User: The target is a DUF1573 domain-containing protein from Chryseobacterium: MKNLKITALLAVLACSPFYANVFPAEGTPVVRTIAADITWKSESIDVGNIPQGKPKLIRFEFTNTSKKPIVIENVAPSCGCTTADYTKTPILPGKKGFVEASFNAAAAGPFMKTVNVTTSESKTPKTLSFKGTVTA

The starting design is a 91-residue minibinder: HFFFSSFSSLFTIIEEIRELIEALKEIMEMYRASMRRNEREERKALREIRRQGGENEEEKLEKVRRKFRREKEEIRESYMEMMIRPILAVL

This is the structural model for those sequences.
């Protein structure tokens, strides 16, 4: 049984496009929408009082609680005052990913900003928010 | 009844191989999508630096290129590891 599996697997790999071509040059993008269990540690973060002019990092973590790999496809902040970074690699089942916003804190006063995240598991962007008060 | 055992085993092996092939196809589709995203974001970042111009334009361009090269390597490494797992599970 094991030897037959190994022999069959080797034959498939030898004839497979993966063996003959590690990076296929062509393929249509396929967007698949599957309801998925993504568990965010927090979707809304209050950073409290922060000093004006010092960029603040806000980190949103999630766990892939689905049974399929997840990739982050897009991260869009709501304003130019915010830039975002995120996990560029696939997040395997049970593993964690992140979205990190850098808020410039240029204007004093209270704020509430959002970051929209699109993943391979949903066409509808997930909205993350952070809020606080910039003190002069 | 000796045919049942042999056919069941063969059918199970064929189904396992078919499922492996489908999983690898899905992983390759995700890989291509991740690379397209990375390239799109790199082009966007380079265009913005060129639009701004300035004294340190070339240094900023090279910084961006280095960042996206590192990201590409991380992406490749992750997908290679992800493809290996289902292969080993069949063995």
């Amino acid at each position: 049984m094991k030897n037959l599996k190994i022999t069959a697997l080797l034959a498939v790999l030898a004839c497979s496009p993966f063996y003959a071509n590690v990076f296929p040059a062509e393929g249509t993008p396929v967007v698949r929408t599957i309801a998925a269990d993504i568990t965010w540690k927090s979707e809304s973060i209050d950073v409290g009082n922060i000093p004006q002019g010092k960029p603040k990092l806000i980190r949103f973590e999630f766990t892939n609680t689905s049974k399929k790999p997840i990739v982050i496809e897009n991260v869009a902040p709501s304003c130019g005052c915010t830039t975002a970074d995120y996990t560029k690699t696939p997040i395997l089942p049970g593993k964690k990913g992140f979205v990190e916003a850098s808020f410039n804190a240029a204007a004093a006063g209270p704020f509430m900003k959002t970051v929209n995240v699109t993943t391979s598991e949903s066409k509808t962007p997930k909205t993350l928010s952070f809020k606080g008060t910039v003190t002069a | 009844h000796f045919f049942f055992s042999s056919f069941s085993s063969l059918f199970t092996i064929i189904e396992e191989i078919r499922e492996l092939i489908e999983a690898l196809k899905e992983i390759m589709e995700m890989y291509r999508a991740s690379m397209r995203r990375n390239e799109r974001e790199e082009r966007k970042a380079l265009r913005e630096i060129r639009r701004q111009g300035g004294e340190n334009e070339e240094e900023k361009l090279e910084k961006v290129r280095r960042k996206f090269r590192r990201e590409k390597e991380e992406i490749r490494e992750s997908y290679m590891e992800m493809m290996i797992r289902p292969i080993l599970a069949v063995l």

Where do they meet?

Advisor: All structures and binding changes here come from computation, and no measurement confirms them. The site spans strand and loop residues of the target, around P69 to E73 and D85 to L92.

From the binder's first helix, M30 rests against target P69 and V71. Binder R37 hydrogen-bonds to target Y86 and the backbone of I72 and K88, and touches E73. Binder E41 also hydrogen-bonds to target Y86. On the second helix, E71 forms a salt bridge with target K88, while I75, S78, Y79 and M82 together cover target K88, T89, P90, P69 and L92.

User: Should I expect Y31M+E71Y to leave binding intact, or change it?

Advisor: Change it, for the better, according to the prediction. Binder position 31 makes no lasting contact with either side chain. E71 pairs with target K88 but also sits near the like charge of target D85. Tyrosine gives up that salt bridge and lies against K88, which now pairs with binder E41. Binder K67 is no longer close to that lysine, and M30 loses its contact with target V71.

Relief of charge repulsion is a plausible reason for the gain, though neither swap is tested alone. This variant becomes the parent sequence, on which further swaps are made.

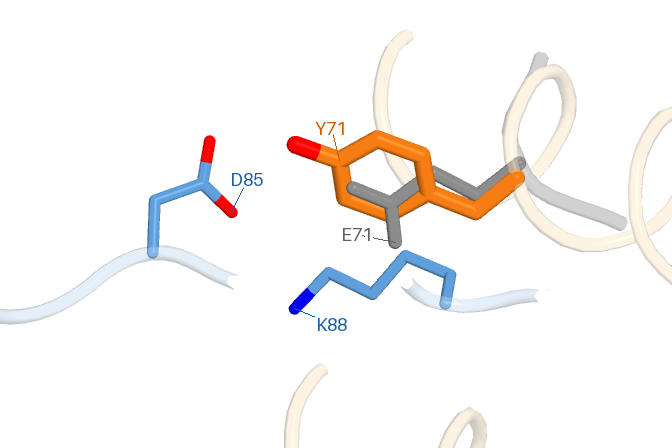
E71Y is overlaid beside target D85 and K88, with the old side chain gray, the new one orange and the target's residues blue. Each close-up shows one of several predicted models, with close polar atoms joined by dashes; the text follows the consensus of the predictions, so the two can differ.

User: Does I17M+K25Q retain, exceed or fall short of the parent's predicted binding?

Advisor: It retains it. In the first helix, I17 only grazes target A8 and V12, and methionine settles against A8. Binder K25 brushes target P17 and A20, a touch that glutamine loses. The binder repositions and its I87 meets target L9, but these contacts outside the main site bring no clear benefit. The parent stays.

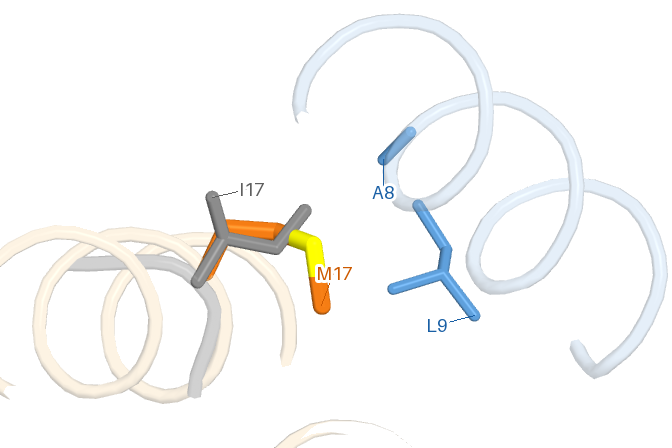
I17M is overlaid near target A8 and L9.

User: Is I17Y+E74H predicted to be a gain-of-affinity change?

Advisor: No, predicted affinity drops sharply, and the binder cannot be placed reliably on the target. Both original residues are marginal: I17 skims target A8 and V12, and E74, in the second helix, skims target T89. A rigid ring might fit poorly where flexible methionine is accepted, but such faint contacts don't explain the loss or show which swap causes it.

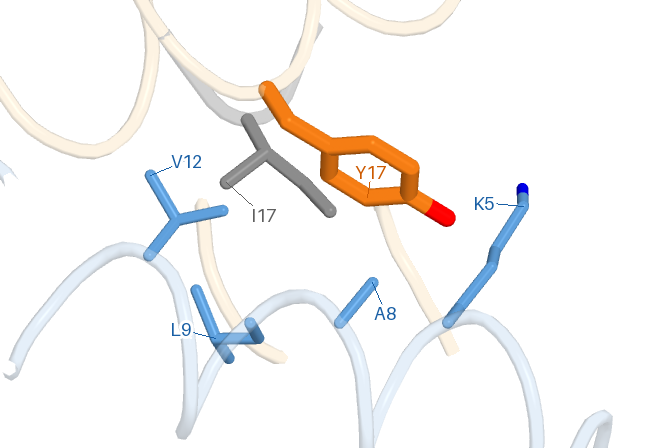
I17Y is overlaid near target K5, A8, L9 and V12.

User: Is K25E+S78A tolerated without loss of affinity?

Advisor: No, a great deal of predicted affinity is lost. Alanine at binder position 78 still touches target T89 and P90, as serine does, while glutamate at 25 loses the light touch on target P17 and A20. Elsewhere, binder R37 lets go of target Y86 and the I72 backbone. The charge reversal or the missing hydroxyl could be responsible, but the contacts at the swapped positions reveal little.

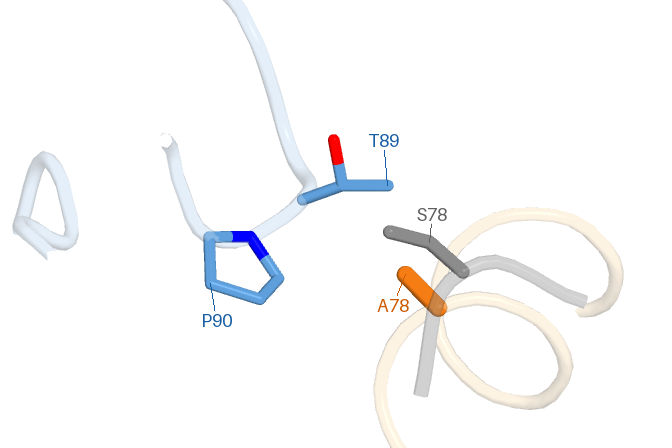
S78A is shown with target T89 and P90.

User: Tell me whether R18K leaves predicted binding better or worse than the parent's.

Advisor: Neither; it looks about equal. This first-helix position keeps its positive charge, and neither side chain holds on to the target. The parent is unchanged.

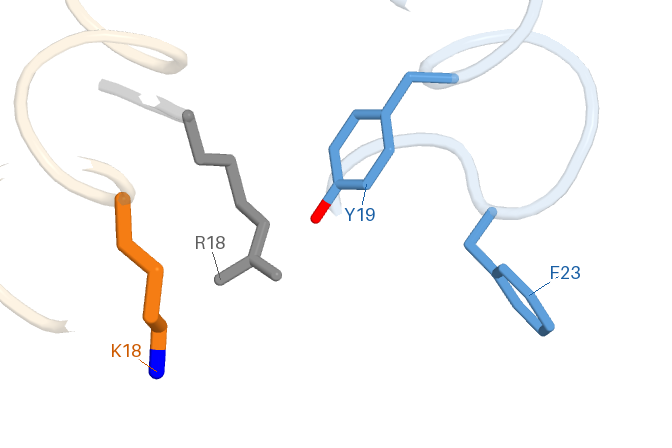
R18K is shown with target Y19 and F23.

User: Should I expect I21L to alter binding?

Advisor: No, the prediction leaves it intact. Binder I21 leans on target V12, and leucine, the same size but branched differently, loses that contact. It apparently contributes little. The parent keeps isoleucine.

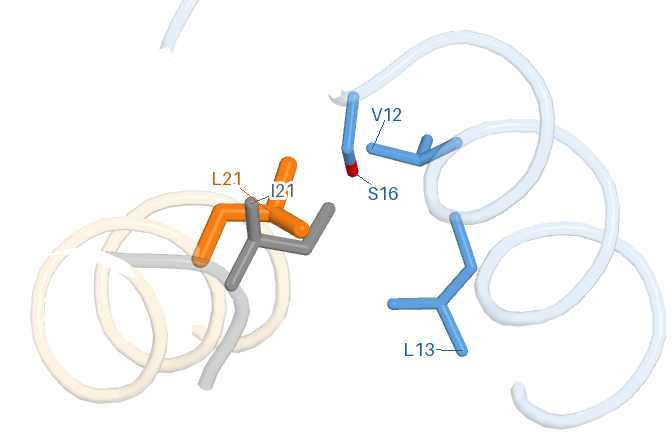
I21L is shown with target V12, L13 and S16.

User: How does E22D+R37Q compare with the parent?

Advisor: Its predicted binding falls far short, with no dependable bound arrangement. Binder E22 has no regular partner on the target, whereas R37 reaches I72, E73, Y86 and K88. Glutamine is shorter and uncharged, and probably cannot span that network. That makes R37Q the likelier cause, though aspartate at 22 could also weaken the helix.

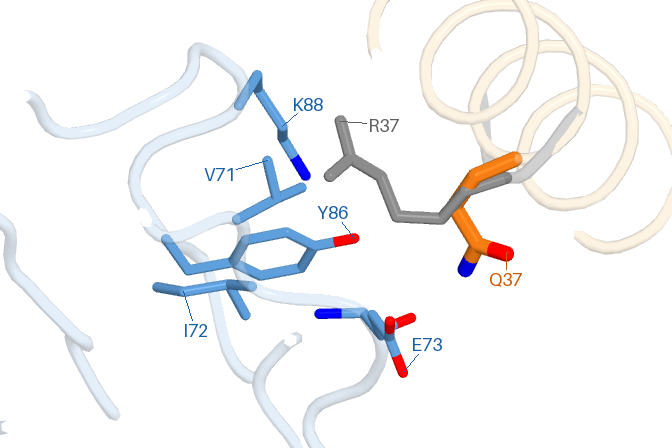
R37Q is overlaid among target V71, I72, E73, Y86 and K88.

User: Does R37D+I75Q bring a gain in affinity?

Advisor: No, it greatly reduces predicted affinity and leaves the binder's placement uncertain. Aspartate cannot donate arginine's hydrogen bonds to the target backbone, and would bring a negative charge near target E73. Glutamine makes binder position 75 polar where isoleucine lies against target K88. Either could hurt, and the variant doesn't separate them.

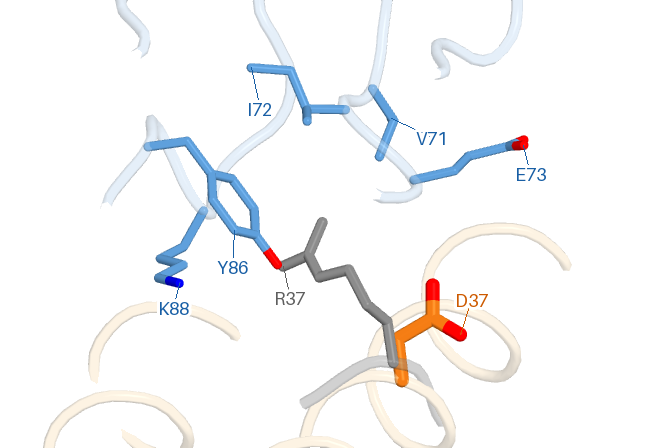
R37D is overlaid among target V71, I72, E73, Y86 and K88.

User: Is E41D tolerated?

Advisor: Yes, and predicted affinity even improves. Like glutamate, aspartate at this first-helix position rests against target Y86, hydrogen-bonds to it and forms a salt bridge with target K88. It is one carbon shorter, and the binder sits differently. Binder R40 gains a hydrogen bond to the backbone of target E73, while R37 gives up Y86 and the I72 backbone but still touches E73.

The shorter acid may hold the same partners in a better geometry. The result also suggests that those R37 bonds are replaceable, so their loss alone may not explain K25E+S78A. This variant is the new parent sequence.

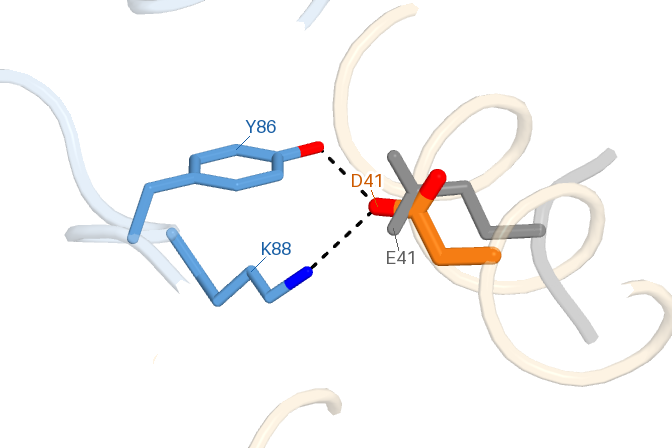
E41D is shown with target Y86 and K88.

User: Does S34P leave binding better or worse?

Advisor: Much worse in the prediction, which finds no trustworthy complex. Binder S34 only brushes target V71 and K88, so the backbone is the likely issue. Proline lacks the amide hydrogen a helix needs, and could kink the first helix just ahead of R37, R40 and D41.

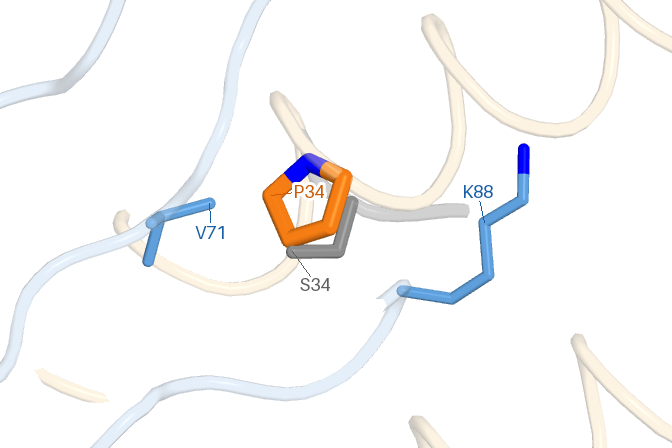
S34P is overlaid near target V71 and K88.

User: Should I expect I75W to preserve binding, or change it?

Advisor: Change it, very much for the worse: the modelled binder has no reliable seat. Binder I75 lies against target K88, whose long hydrocarbon stem suits a nonpolar neighbor. Tryptophan is largely nonpolar too, but probably too bulky for the space.

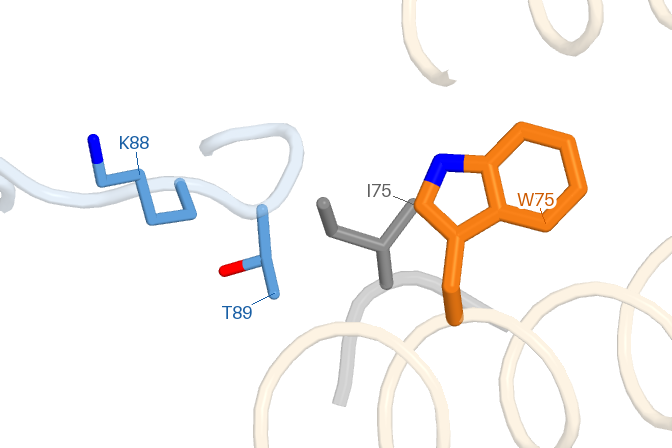
I75W is overlaid near target K88 and T89.

User: Does D41Y+R85M match, exceed or fall short of the parent?

Advisor: It falls far short in predicted binding, and no convincing complex emerges. Tyrosine removes the charge that pairs with target K88 and puts a large ring where a small acid meets target Y86. Binder R85, in the second helix, merely grazes target L92. I would suspect D41Y, although it is not tested alone.

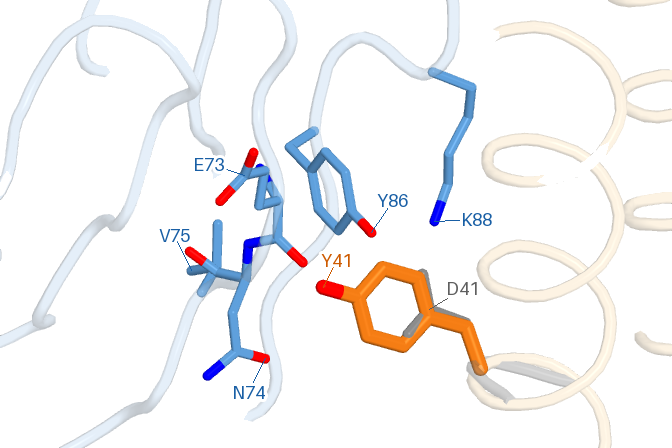
D41Y is overlaid among target E73, N74, V75, Y86 and K88.

User: Does E74R+M82F raise affinity?

Advisor: No, it lowers predicted affinity. Binder position 74 just skims target T89 with either residue. M82 nestles among target P69, P90 and L92, whereas phenylalanine keeps P69 and L92 but loses P90 as the binder moves. A flexible chain may follow this nonpolar patch better than a flat ring, though the charge reversal at 74 may also contribute.

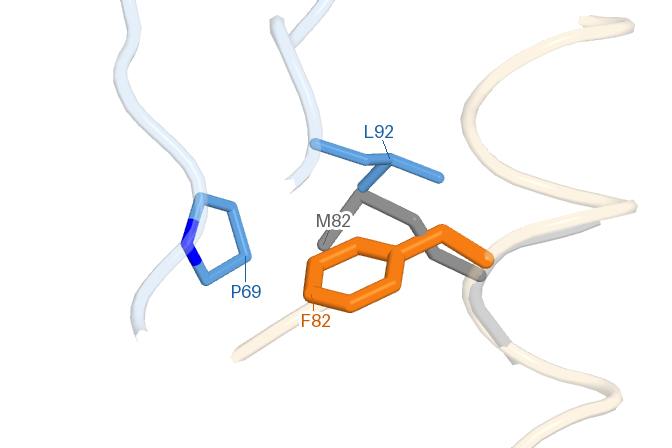
M82F is overlaid beside target P69 and L92.

User: Is R37Y+F68V tolerated without loss of affinity?

Advisor: Yes, with predicted affinity about unchanged. In this parent, R37 only lies against target E73. Tyrosine keeps that contact and adds target V71 as the binder adjusts. Valine at 68, in the second helix, loses phenylalanine's faint touch on target K88.

Arginine is therefore dispensable here, perhaps because another large side chain can cover the same surface. The glutamine and aspartate variants have a different parent and other accompanying swaps, so the comparison is loose. The parent stays.

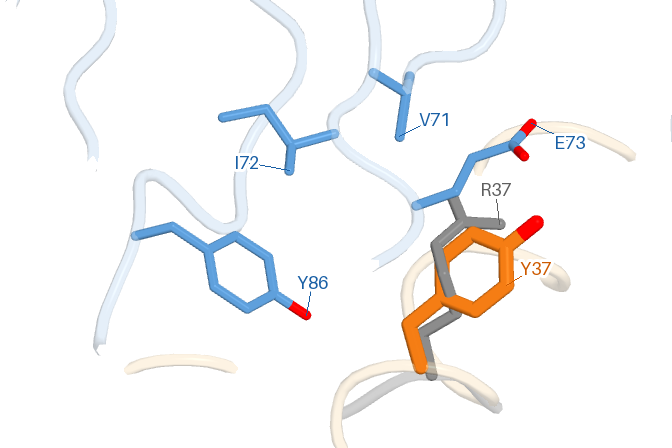
R37Y is overlaid among target V71, I72, E73 and Y86.

User: Is S5L better or worse than the parent?

Advisor: Neither; predicted binding looks about equal. The binder moves somewhat, but this position near its N-terminus finds no lasting target partner as serine or leucine. The swap is not kept.

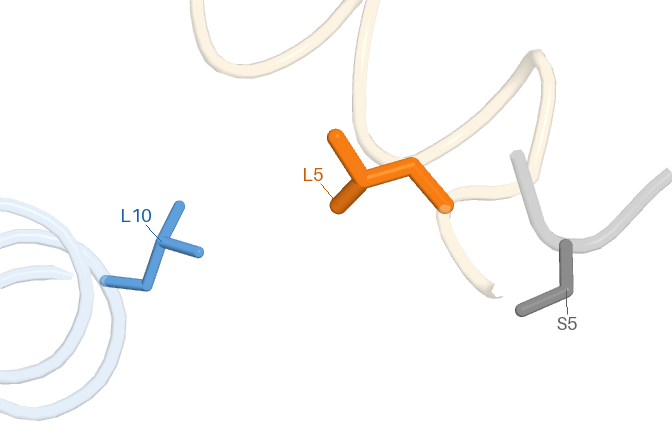
S5L is overlaid near target L10.

User: Should I expect S9E to change binding?

Advisor: No, it is predicted to stay intact. The binder's placement again differs, but neither residue at this first-helix position engages the target, so the added charge seems to matter little. The parent keeps serine.

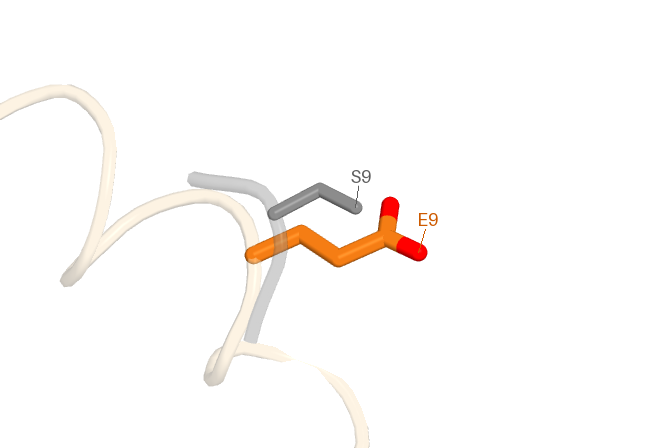
S9E is overlaid on the binder, with no target residue close enough to be drawn.

User: Which design is best overall, and what does this target want from a binder?

Advisor: The best carries Y31M+E71Y+E41D and is predicted to bind better than the starting design, with a confidently modelled interface: HFFFSSFSSLFTIIEEIRELIEALKEIMEMMRASMRRNERDERKALREIRRQGGENEEEKLEKVRRKFRRYKEEIRESYMEMMIRPILAVL

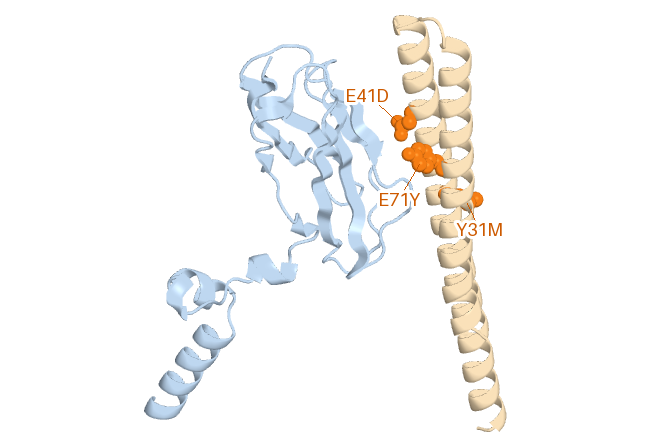
The final complex has the target in pale blue, the binder in pale orange and the side chains that differ from the start as orange spheres.

The predictions favor building around target Y86 and K88. At binder position 41, a short acid serves both, and aspartate outdoes glutamate. At 71, they appear to favor an uncharged tyrosine, which in this design lies against target K88 and hydrogen-bonds to D85. A compact nonpolar side chain suits 75.

Binder S78, Y79 and M82 cover target P90, with serine also reaching T89 and flexible methionine reaching P69 and L92. Beside target E73, binder R40 supplies a hydrogen bond to the backbone, and position 37 accepts a large side chain, arginine or tyrosine.

The predictions argue against proline at 34 and tryptophan at 75. Less certainly, since these come from paired swaps, they disfavor shorter polar residues at 37, a ring at 41 or 82, and glutamine at 75. They also disfavor I17Y+E74H and K25E+S78A, for unclear reasons. The swaps tried at binder positions 5, 9, 18 and 21, away from the main site, offer no predicted gain.